Side-chain substitutions in a minibinder against an HPt domain-containing protein

The target is an HPt domain-containing protein from Desulfovibrionaceae, and the sequence used here may be just one domain of it. The binding site is mostly helical and mixes acidic side chains with hydrophobic and small polar ones.

Target sequence: MDDSSLGRVYVDSDLFDLVPVLIESLSAELSEMETGIEKNEYSLVREKAHSSKGAALTFGFAVYAEELENLRKFVIDQDNARIRQSIGRLKILLETAVFAPAV

The starting design, a 91-residue minibinder: SVRAHLRELARQLAKIPRFAARAVRRFPEDLRRALRGEGRPGETPAESAERVIEEFFDTMDALVEMAPRLIASQVRKILEVIRTGADRDPD

In silico complex, binder last:
Amino acid sequence: MDDSSLGRVYVDSDLFDLVPVLIESLSAELSEMETGIEKNEYSLVREKAHSSKGAALTFGFAVYAEELENLRKFVIDQDNARIRQSIGRLKILLETAVFAPAV
Amino acid sequence: SVRAHLRELARQLAKIPRFAARAVRRFPEDLRRALRGEGRPGETPAESAERVIEEFFDTMDALVEMAPRLIASQVRKILEVIRTGADRDPD
């Protein structure tokens, strides 16, 4: 595909081999948030967004964490259209991210 | 392969306290830089310090949550090995 250096996430070398666990966890929580918003379970979505943001920051996945903060704001406003759009962007970020160990 | 997955789980779990210790060591310097106004462009020193503190505690929470995530991930792999019977433990 394209040069992966354009979208690389640099992860602490001690954590790098845990990246598959991160991806699995973020994917599961994103699915939970998507299901939760279809049921207007805003408290659940906020909780999962917070948990995902912490994990993303720990691994250096800054753009994912930034979008989760946007999502949190939309959840406070109960803006389902923007929440769904944000979930869509999170799916793309997770699907396209390329992780590499930091020096 | 069941034994291999259990060894890998133990290895992965051991990384949590090592990373936590490094994060704790870095925190005072990160906070000091924030308080001196050497944080992000457009942040006041107070805003930078709040962000550094929040991110530290979010990191600690994430590390605590990593143990059950690692356990669940490896358990799923072990159950797949048992279900398929296809993988051999190299030990």

The binder's first helix lies along the target's Asp12, Asp14, Leu15, Asp17 and Leu18. Its second helix meets the target around Val21, Glu24, Ser25, Ala55 and Thr58. All structures and changes in binding described here come from computation, with nothing measured.

Each variant is made from the best design so far, called the reference, and compared with it. The starting design is the first reference. Residues belong to the binder unless marked as the target's.

What happens when p.Arg22Tyr in the first helix is combined with p.Leu63Asn in the second?

Result: This variant is a much poorer predicted binder. In the reference, Arg22 forms salt bridges with target Asp12 and Asp14, and Leu63 rests against target Thr58. The variant cannot be placed reliably on the target. Losing a positive charge beside the acids could hurt, as could making a hydrophobic position polar, but the effects cannot be separated.

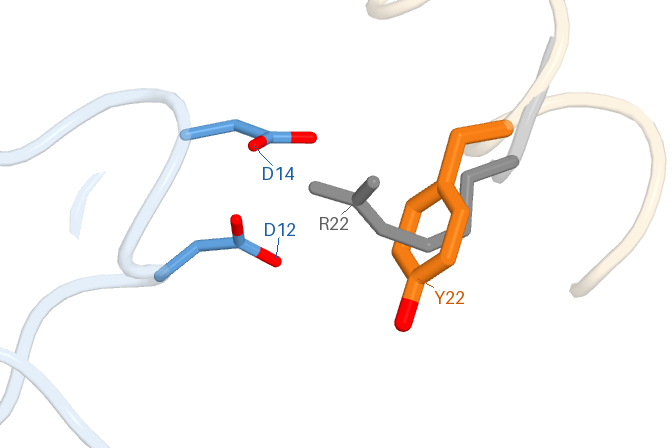
The p.Arg22Tyr substitution laid onto the reference pose, with the old side chain gray, the new one orange, and target Asp12 and Asp14 blue. Only one of the repeated predictions is pictured each time, with dashes for its possible hydrogen bonds; the text goes by what most predictions agree on, which may be fewer bonds.

How do p.Glu65Tyr and p.Arg69Lys, both in the second helix, compare with the reference?

Result: Predicted binding is about the same. Tyr65 gives up the hydrogen bond from Glu65 to target Ser51. Lys69 still touches target Ser25 but lacks arginine's hydrogen bond to it and the salt bridge to target Glu29. New hydrophobic contacts, from Ile16 to target Leu18 and Met66 to target Leu22, may compensate.

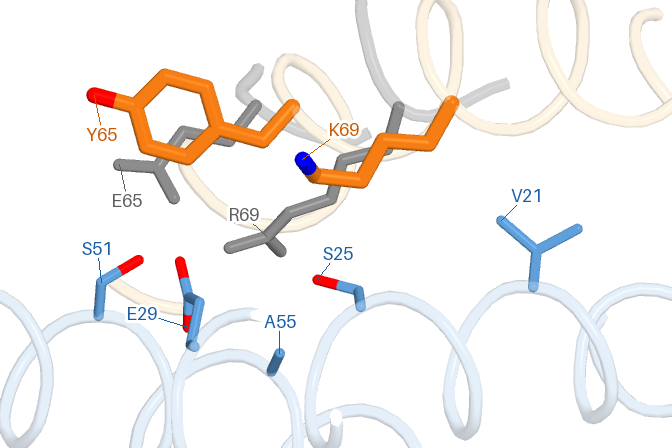
The p.Glu65Tyr and p.Arg69Lys substitutions with target Val21, Ser25, Glu29, Ser51 and Ala55.

What about p.Phe19Met together with p.Arg76Pro?

Result: The predicted effect is neutral. Phe19 reaches from the first helix to target Asp12, Leu15 and Thr58, whereas the slimmer methionine keeps only the leucine contact. Proline removes the salt bridge between Arg76 and target Glu24. Although proline usually disturbs helices, it appears tolerated at this point in the second helix.

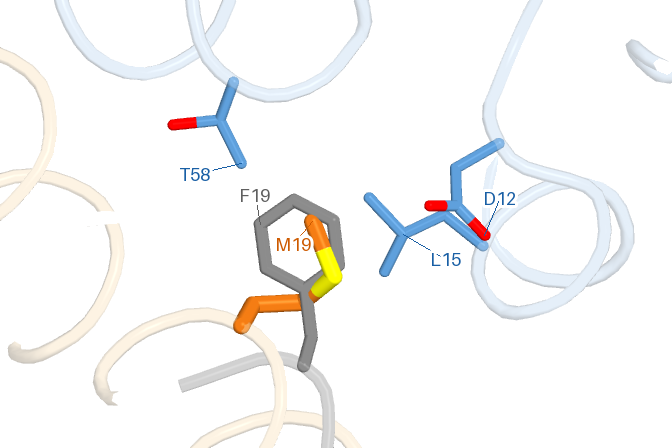
The p.Phe19Met substitution beside target Asp12, Leu15 and Thr58.

What comes of replacing two arginines, with p.Arg26Ser and p.Arg76Val?

Result: The prediction hardly moves. Neither arginine nor serine at position 26 in the first helix makes lasting contact with the target. Val76 loses the salt bridge to target Glu24, again suggesting that this charge pair is dispensable.

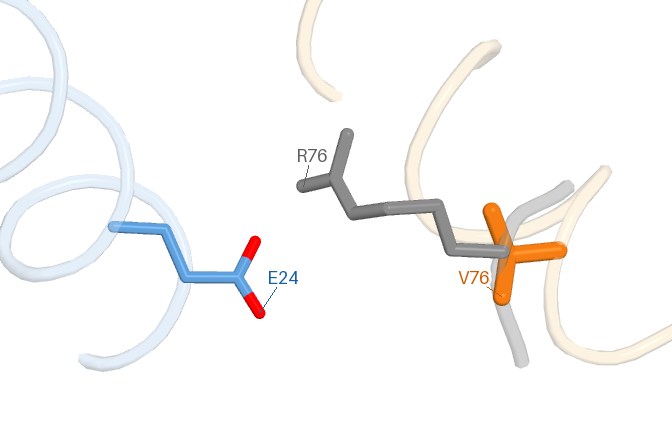
The p.Arg76Val substitution and target Glu24.

What does p.Glu8Gln, in the first helix, do alone?

Result: The variant is a better predicted binder and becomes the reference. Glu8 holds a negative charge close to target Asp17, while the similarly sized but neutral glutamine makes no persistent contact in this model. Relief of repulsion is the likely explanation. The gain comes even though Arg11 loses its salt bridge to target Asp17, and Glu55 and Thr59 lose contact with target Leu57 and Thr58, respectively.

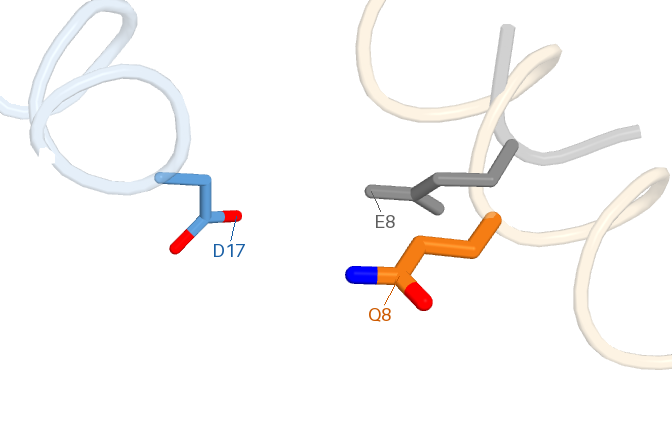
The p.Glu8Gln substitution near target Asp17.

With Gln8 in place, how does p.Leu63Ile fare?

Result: The predicted effect is negative. Leu63 only grazes target Leu15 and Thr58 in this reference, and isoleucine engages neither. Elsewhere, Phe19 parts from target Asp12 and Met66 from target Phe59, although other contacts appear. Isoleucine branches closer to the backbone, which may alter how the second helix sits.

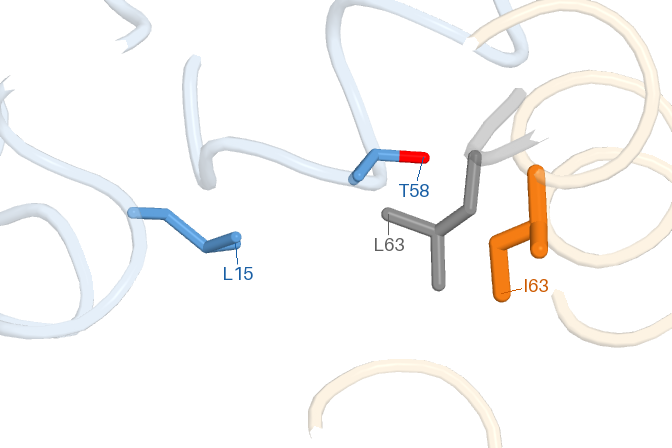
The p.Leu63Ile substitution with target Leu15 and Thr58.

What is the effect of p.Ile16Trp in the first helix?

Result: It yields a far poorer predicted binder. Ile16 lies against target Leu18, a pairing of compact hydrophobic side chains. With tryptophan, no dependable arrangement of the complex emerges, plausibly because its large ring system does not fit the space.

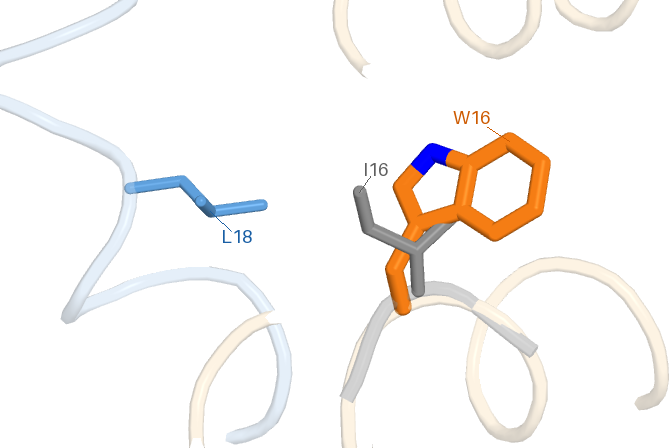
The p.Ile16Trp substitution beside target Leu18.

How does the design respond to p.Gln12His with p.Glu65Ser?

Result: The predicted effect is strongly negative. Gln12, in the first helix, hydrogen bonds to the backbone of target Asp17 and touches target Leu18, while Glu65 hydrogen bonds to target Ser51. The variant's placement is too uncertain to assign contacts. Since the Glu65 bond is lost without harm in an earlier variant, suspicion falls on His12, though this pair cannot settle it.

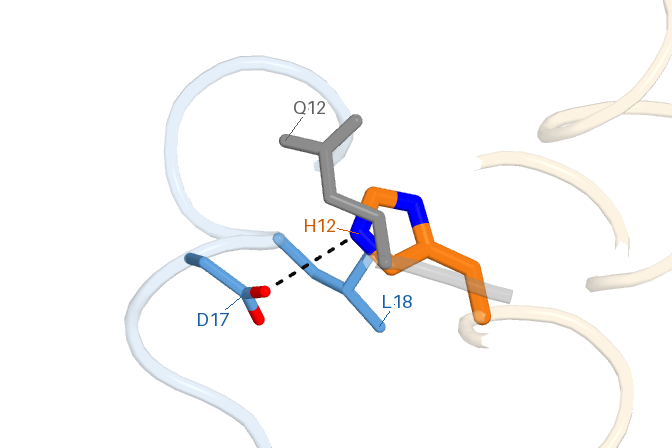
The p.Gln12His substitution with target Asp17 and Leu18.

What follows from p.Arg18His in the first helix?

Result: This is a poorer predicted binder. Arg18 lies along target Asp14 and forms a salt bridge with it, whereas His18 has no stable partner on the target. Histidine is shorter and mostly uncharged at neutral pH, so it probably lacks both the reach and the attraction. Glu54 also ends up near the like-charged target Glu69, which may add to the cost.

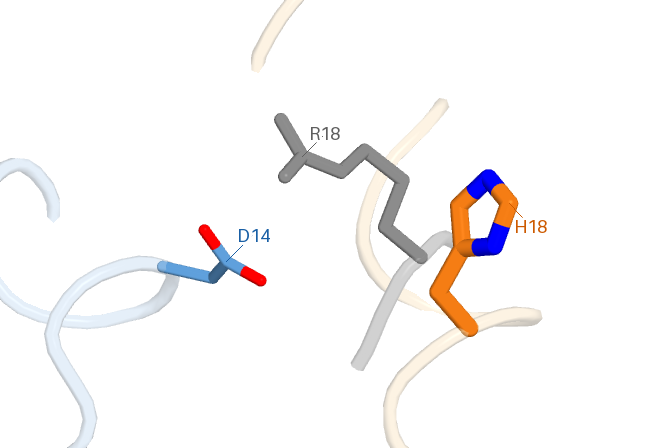
The p.Arg18His substitution and target Asp14.

What do p.Met66Trp and p.Arg76His do together in the second helix?

Result: They make a much poorer predicted binder. Met66 nestles against target Val21 and Phe59, while Arg76 only brushes target Glu24 in this reference. The variant has no trustworthy bound model. Crowding by tryptophan is the likelier cause, given that position 76 tolerates other replacements.

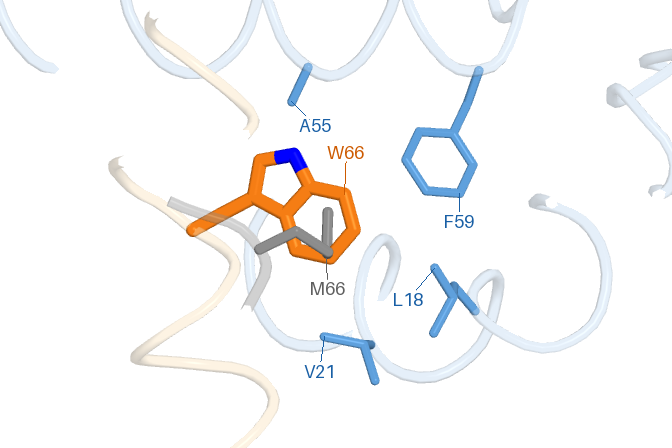
The p.Met66Trp substitution laid onto the reference pose, with target Leu18, Val21, Ala55 and Phe59.

How does p.Met66Arg behave on its own?

Result: The predicted effect is large and negative. Methionine's fit against target Val21 and Phe59 gives way to a complex with no well-defined arrangement. Arginine is also long and flexible, but burying its charge is costly. Together with the tryptophan variant, this suggests that position 66 needs a nonpolar side chain of moderate size.

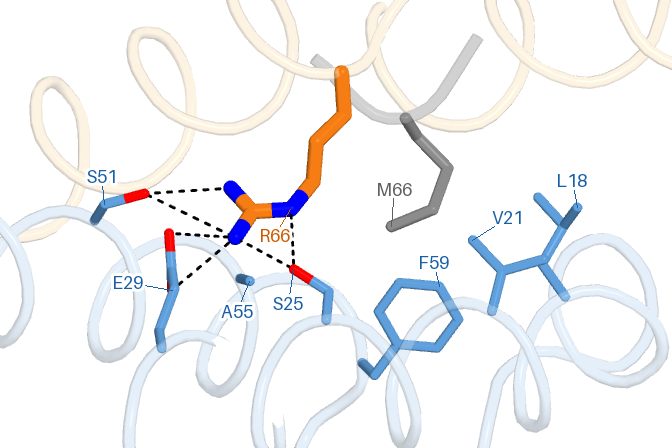
The p.Met66Arg substitution among target residues including Leu18, Val21, Ala55 and Phe59.

What happens with p.Arg18Pro in the first helix and p.Ser73Ala in the second?

Result: The pair gives a poorer predicted binder. Pro18 loses the salt bridge to target Asp14, and Ala73 loses serine's hydrogen bond to target Glu24, leaving only faint contact at each. Proline may also strain the helix. The outcome agrees with a useful role for Arg18, but either substitution could contribute.

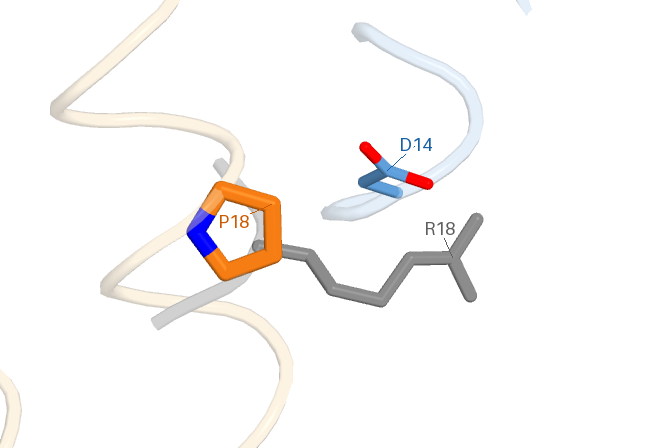
The p.Arg18Pro substitution near target Asp14.

What happens with p.Arg22Lys and p.Ser73Met?

Result: This variant is a far better predicted binder, and both substitutions pass into the reference. Lys22 keeps the salt bridges to target Asp12 and Asp14, with its side chain now resting on the former instead of the latter. Met73 trades serine's hydrogen bond for packing across target Pro20, Val21 and Glu24. Covering more nonpolar surface while preserving the charge pairs may explain the gain, although neither substitution is tested alone.

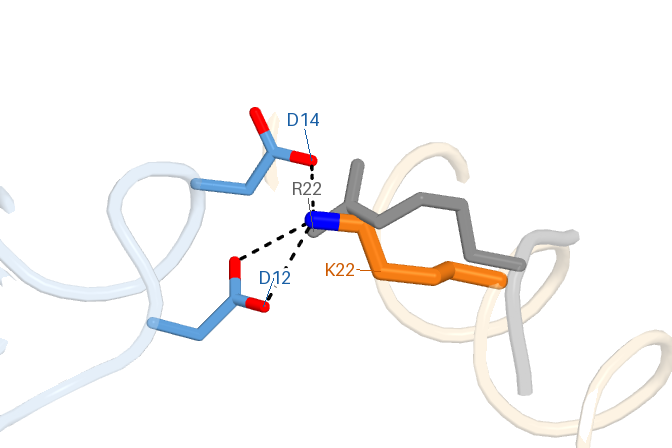
The p.Arg22Lys substitution with target Asp12 and Asp14.

How do p.Leu63Met and p.Met73Tyr compare with this new reference?

Result: Predicted binding is essentially unchanged. Met63 settles against target Leu15, which leucine only skims, and Tyr73 covers the same target Pro20, Val21 and Glu24 as methionine. That surface seems to accept a ring as well as a flexible chain, but neither substitution is kept.

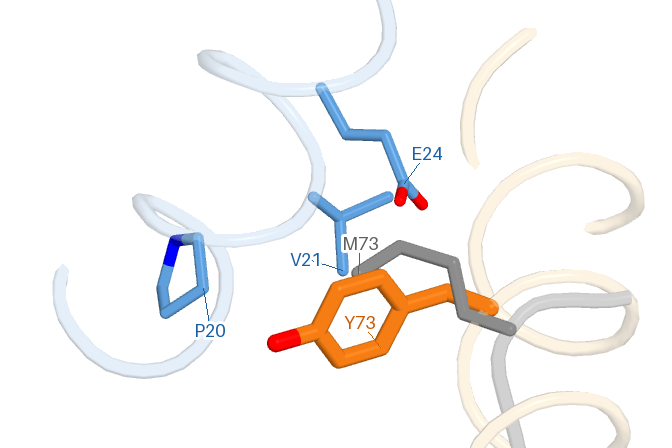
The p.Met73Tyr substitution beside target Pro20, Val21 and Glu24.

What about p.Leu70Phe with p.Met73Val, about a turn apart in the second helix?

Result: The predicted effect is neutral. Phe70 retains leucine's contacts with target Leu18 and Val21 and also reaches target Asp17, while the short Val73 loses methionine's hold on the target. Gln12 loses its hydrogen bond to the target backbone. Gains and losses may cancel, and the packing at position 73 is apparently not essential in this combination.

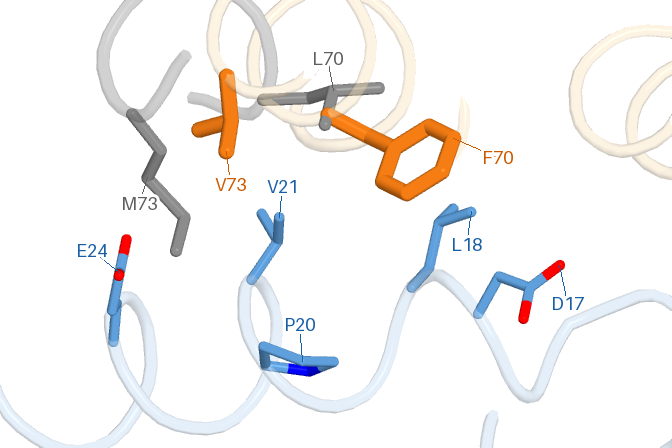
The p.Leu70Phe and p.Met73Val substitutions with target Asp17, Leu18, Pro20, Val21 and Glu24.

What does p.Lys15Gly do in the first helix?

Result: It makes no clear difference to predicted binding, so the reference stays. Lys15 touches target Asp14 and forms a salt bridge with target Asp17, whereas glycine scarcely reaches target Asp14 and Leu15. The contacts do not explain why this loss costs so little.

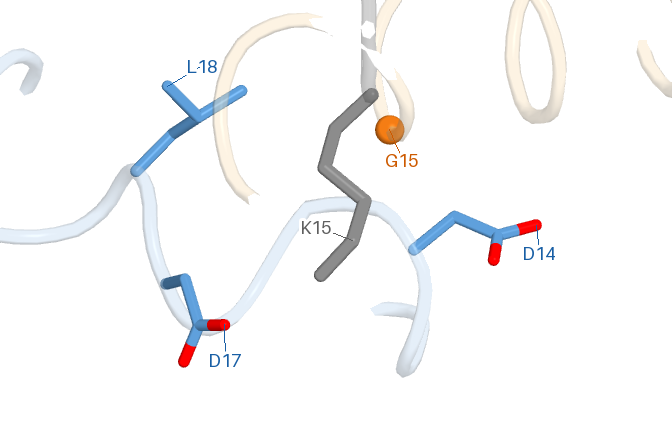
The p.Lys15Gly substitution with target Asp14, Asp17 and Leu18.

And what if p.Lys15Gly is paired with p.Leu70Ala?

Result: The predicted effect is positive, and this variant becomes the reference. Gly15 again gives up lysine's salt bridge, and Ala70 only grazes target Leu18 and Val21, where leucine sits snugly. Meanwhile, Gln8 gains a hydrogen bond to the backbone of target Asp17, and Gln12 gains packing against that residue. Because glycine alone is neutral, the comparison points to Ala70, at least alongside Gly15. Smaller side chains may let their neighbors settle closer to the target.

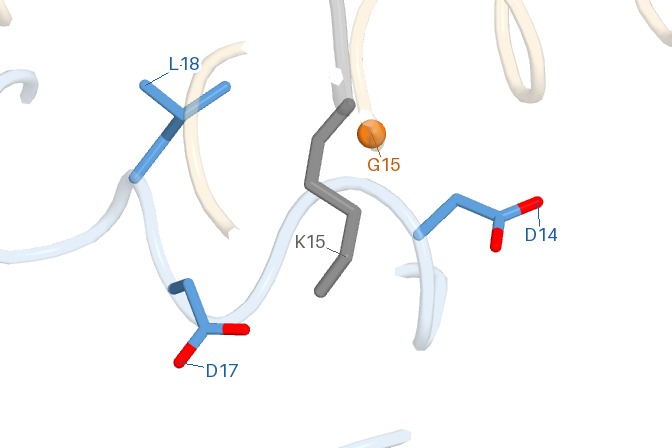
The p.Lys15Gly substitution in the paired variant, near target Asp14, Asp17 and Leu18.

How do p.Gly15Tyr and p.Ala70Ile fare at those same positions?

Result: The variant is a much poorer predicted binder. Where the small residues hardly reach the target, Tyr15 meets target Asp14, Asp17 and Leu18, and Ile70 meets target Leu18 and Val21. However, the newly gained Gln8 hydrogen bond and Gln12 packing disappear, and Ile16 leaves target Leu18. The added bulk may prop the first helix away from the site.

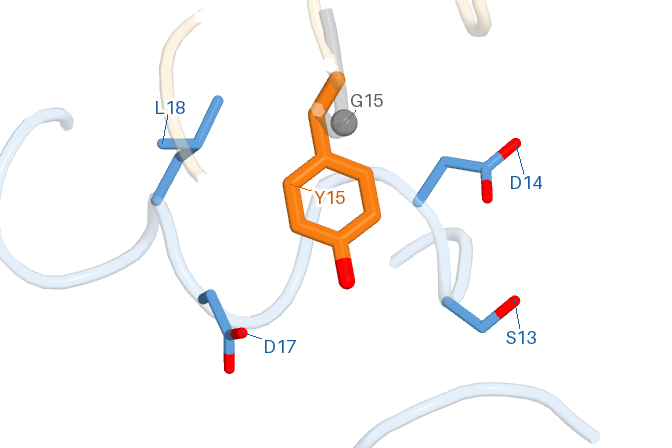
The p.Gly15Tyr substitution with target Ser13, Asp14, Asp17 and Leu18.

What comes of p.Gly15Arg with p.Ala70Tyr?

Result: The predicted effect is strongly negative. In place of faint contacts, Arg15 forms a salt bridge with target Asp14 and a hydrogen bond to the backbone of target Ser13, while Tyr70 leans on target Asp17 and Leu18. Yet target Asp17 loses its backbone hydrogen bonds with Gln8 and Gln12 and its salt bridge with Arg11. The larger residues seem to win their own contacts at the expense of more valuable ones.

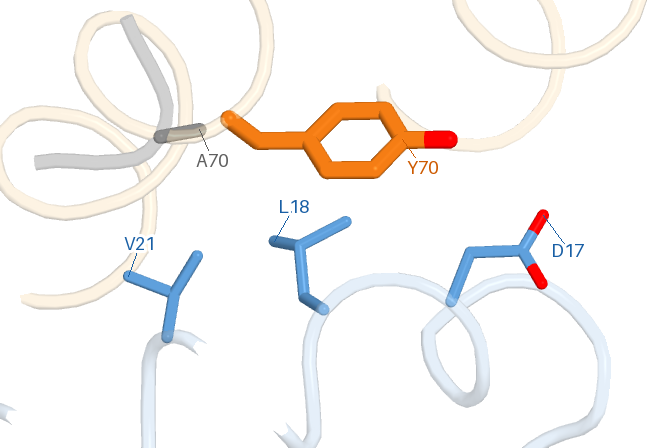
The p.Ala70Tyr substitution beside target Asp17, Leu18 and Val21.

The best design overall carries p.Glu8Gln, p.Lys15Gly, p.Arg22Lys, p.Leu70Ala and p.Ser73Met. It is a far better predicted binder than the start, and its interface is modelled with confidence.

Its sequence: SVRAHLRQLARQLAGIPRFAAKAVRRFPEDLRRALRGEGRPGETPAESAERVIEEFFDTMDALVEMAPRAIAMQVRKILEVIRTGADRDPD

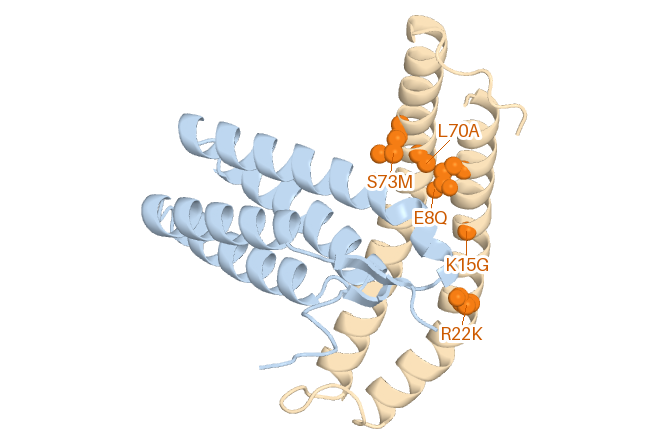
The whole final complex, with the target pale blue, the binder pale orange, and side chains that differ from the start as orange spheres.

Along the first helix, the predictions favor positive or neutral polar side chains facing the target's acids. Arg18 pairs with target Asp14, and Lys22 with target Asp12 and Asp14. Gln8, Arg11 and Gln12 gather around target Asp17, with the glutamines hydrogen bonding to its backbone. An acid at position 8 is best avoided, as is losing the charge at position 18.

For the hydrophobic surface, the predictions favor moderately sized nonpolar residues: Ile16 against target Leu18, and Met66 against target Leu18, Val21 and Phe59. Variants with tryptophan at either position, or arginine at 66, fare very poorly. Phenylalanine or methionine serves at 19, leucine or methionine at 63, and methionine or tyrosine can cover target Pro20 and Val21 from 73. The salt bridges of Arg69 and Arg76 appear more negotiable.

The predictions also favor small residues at positions 15 and 70 together. Enlarging both adds local contacts but weakens predicted binding, so a side chain there is best judged by whether it leaves its neighbors room to engage target Asp17 and Leu18.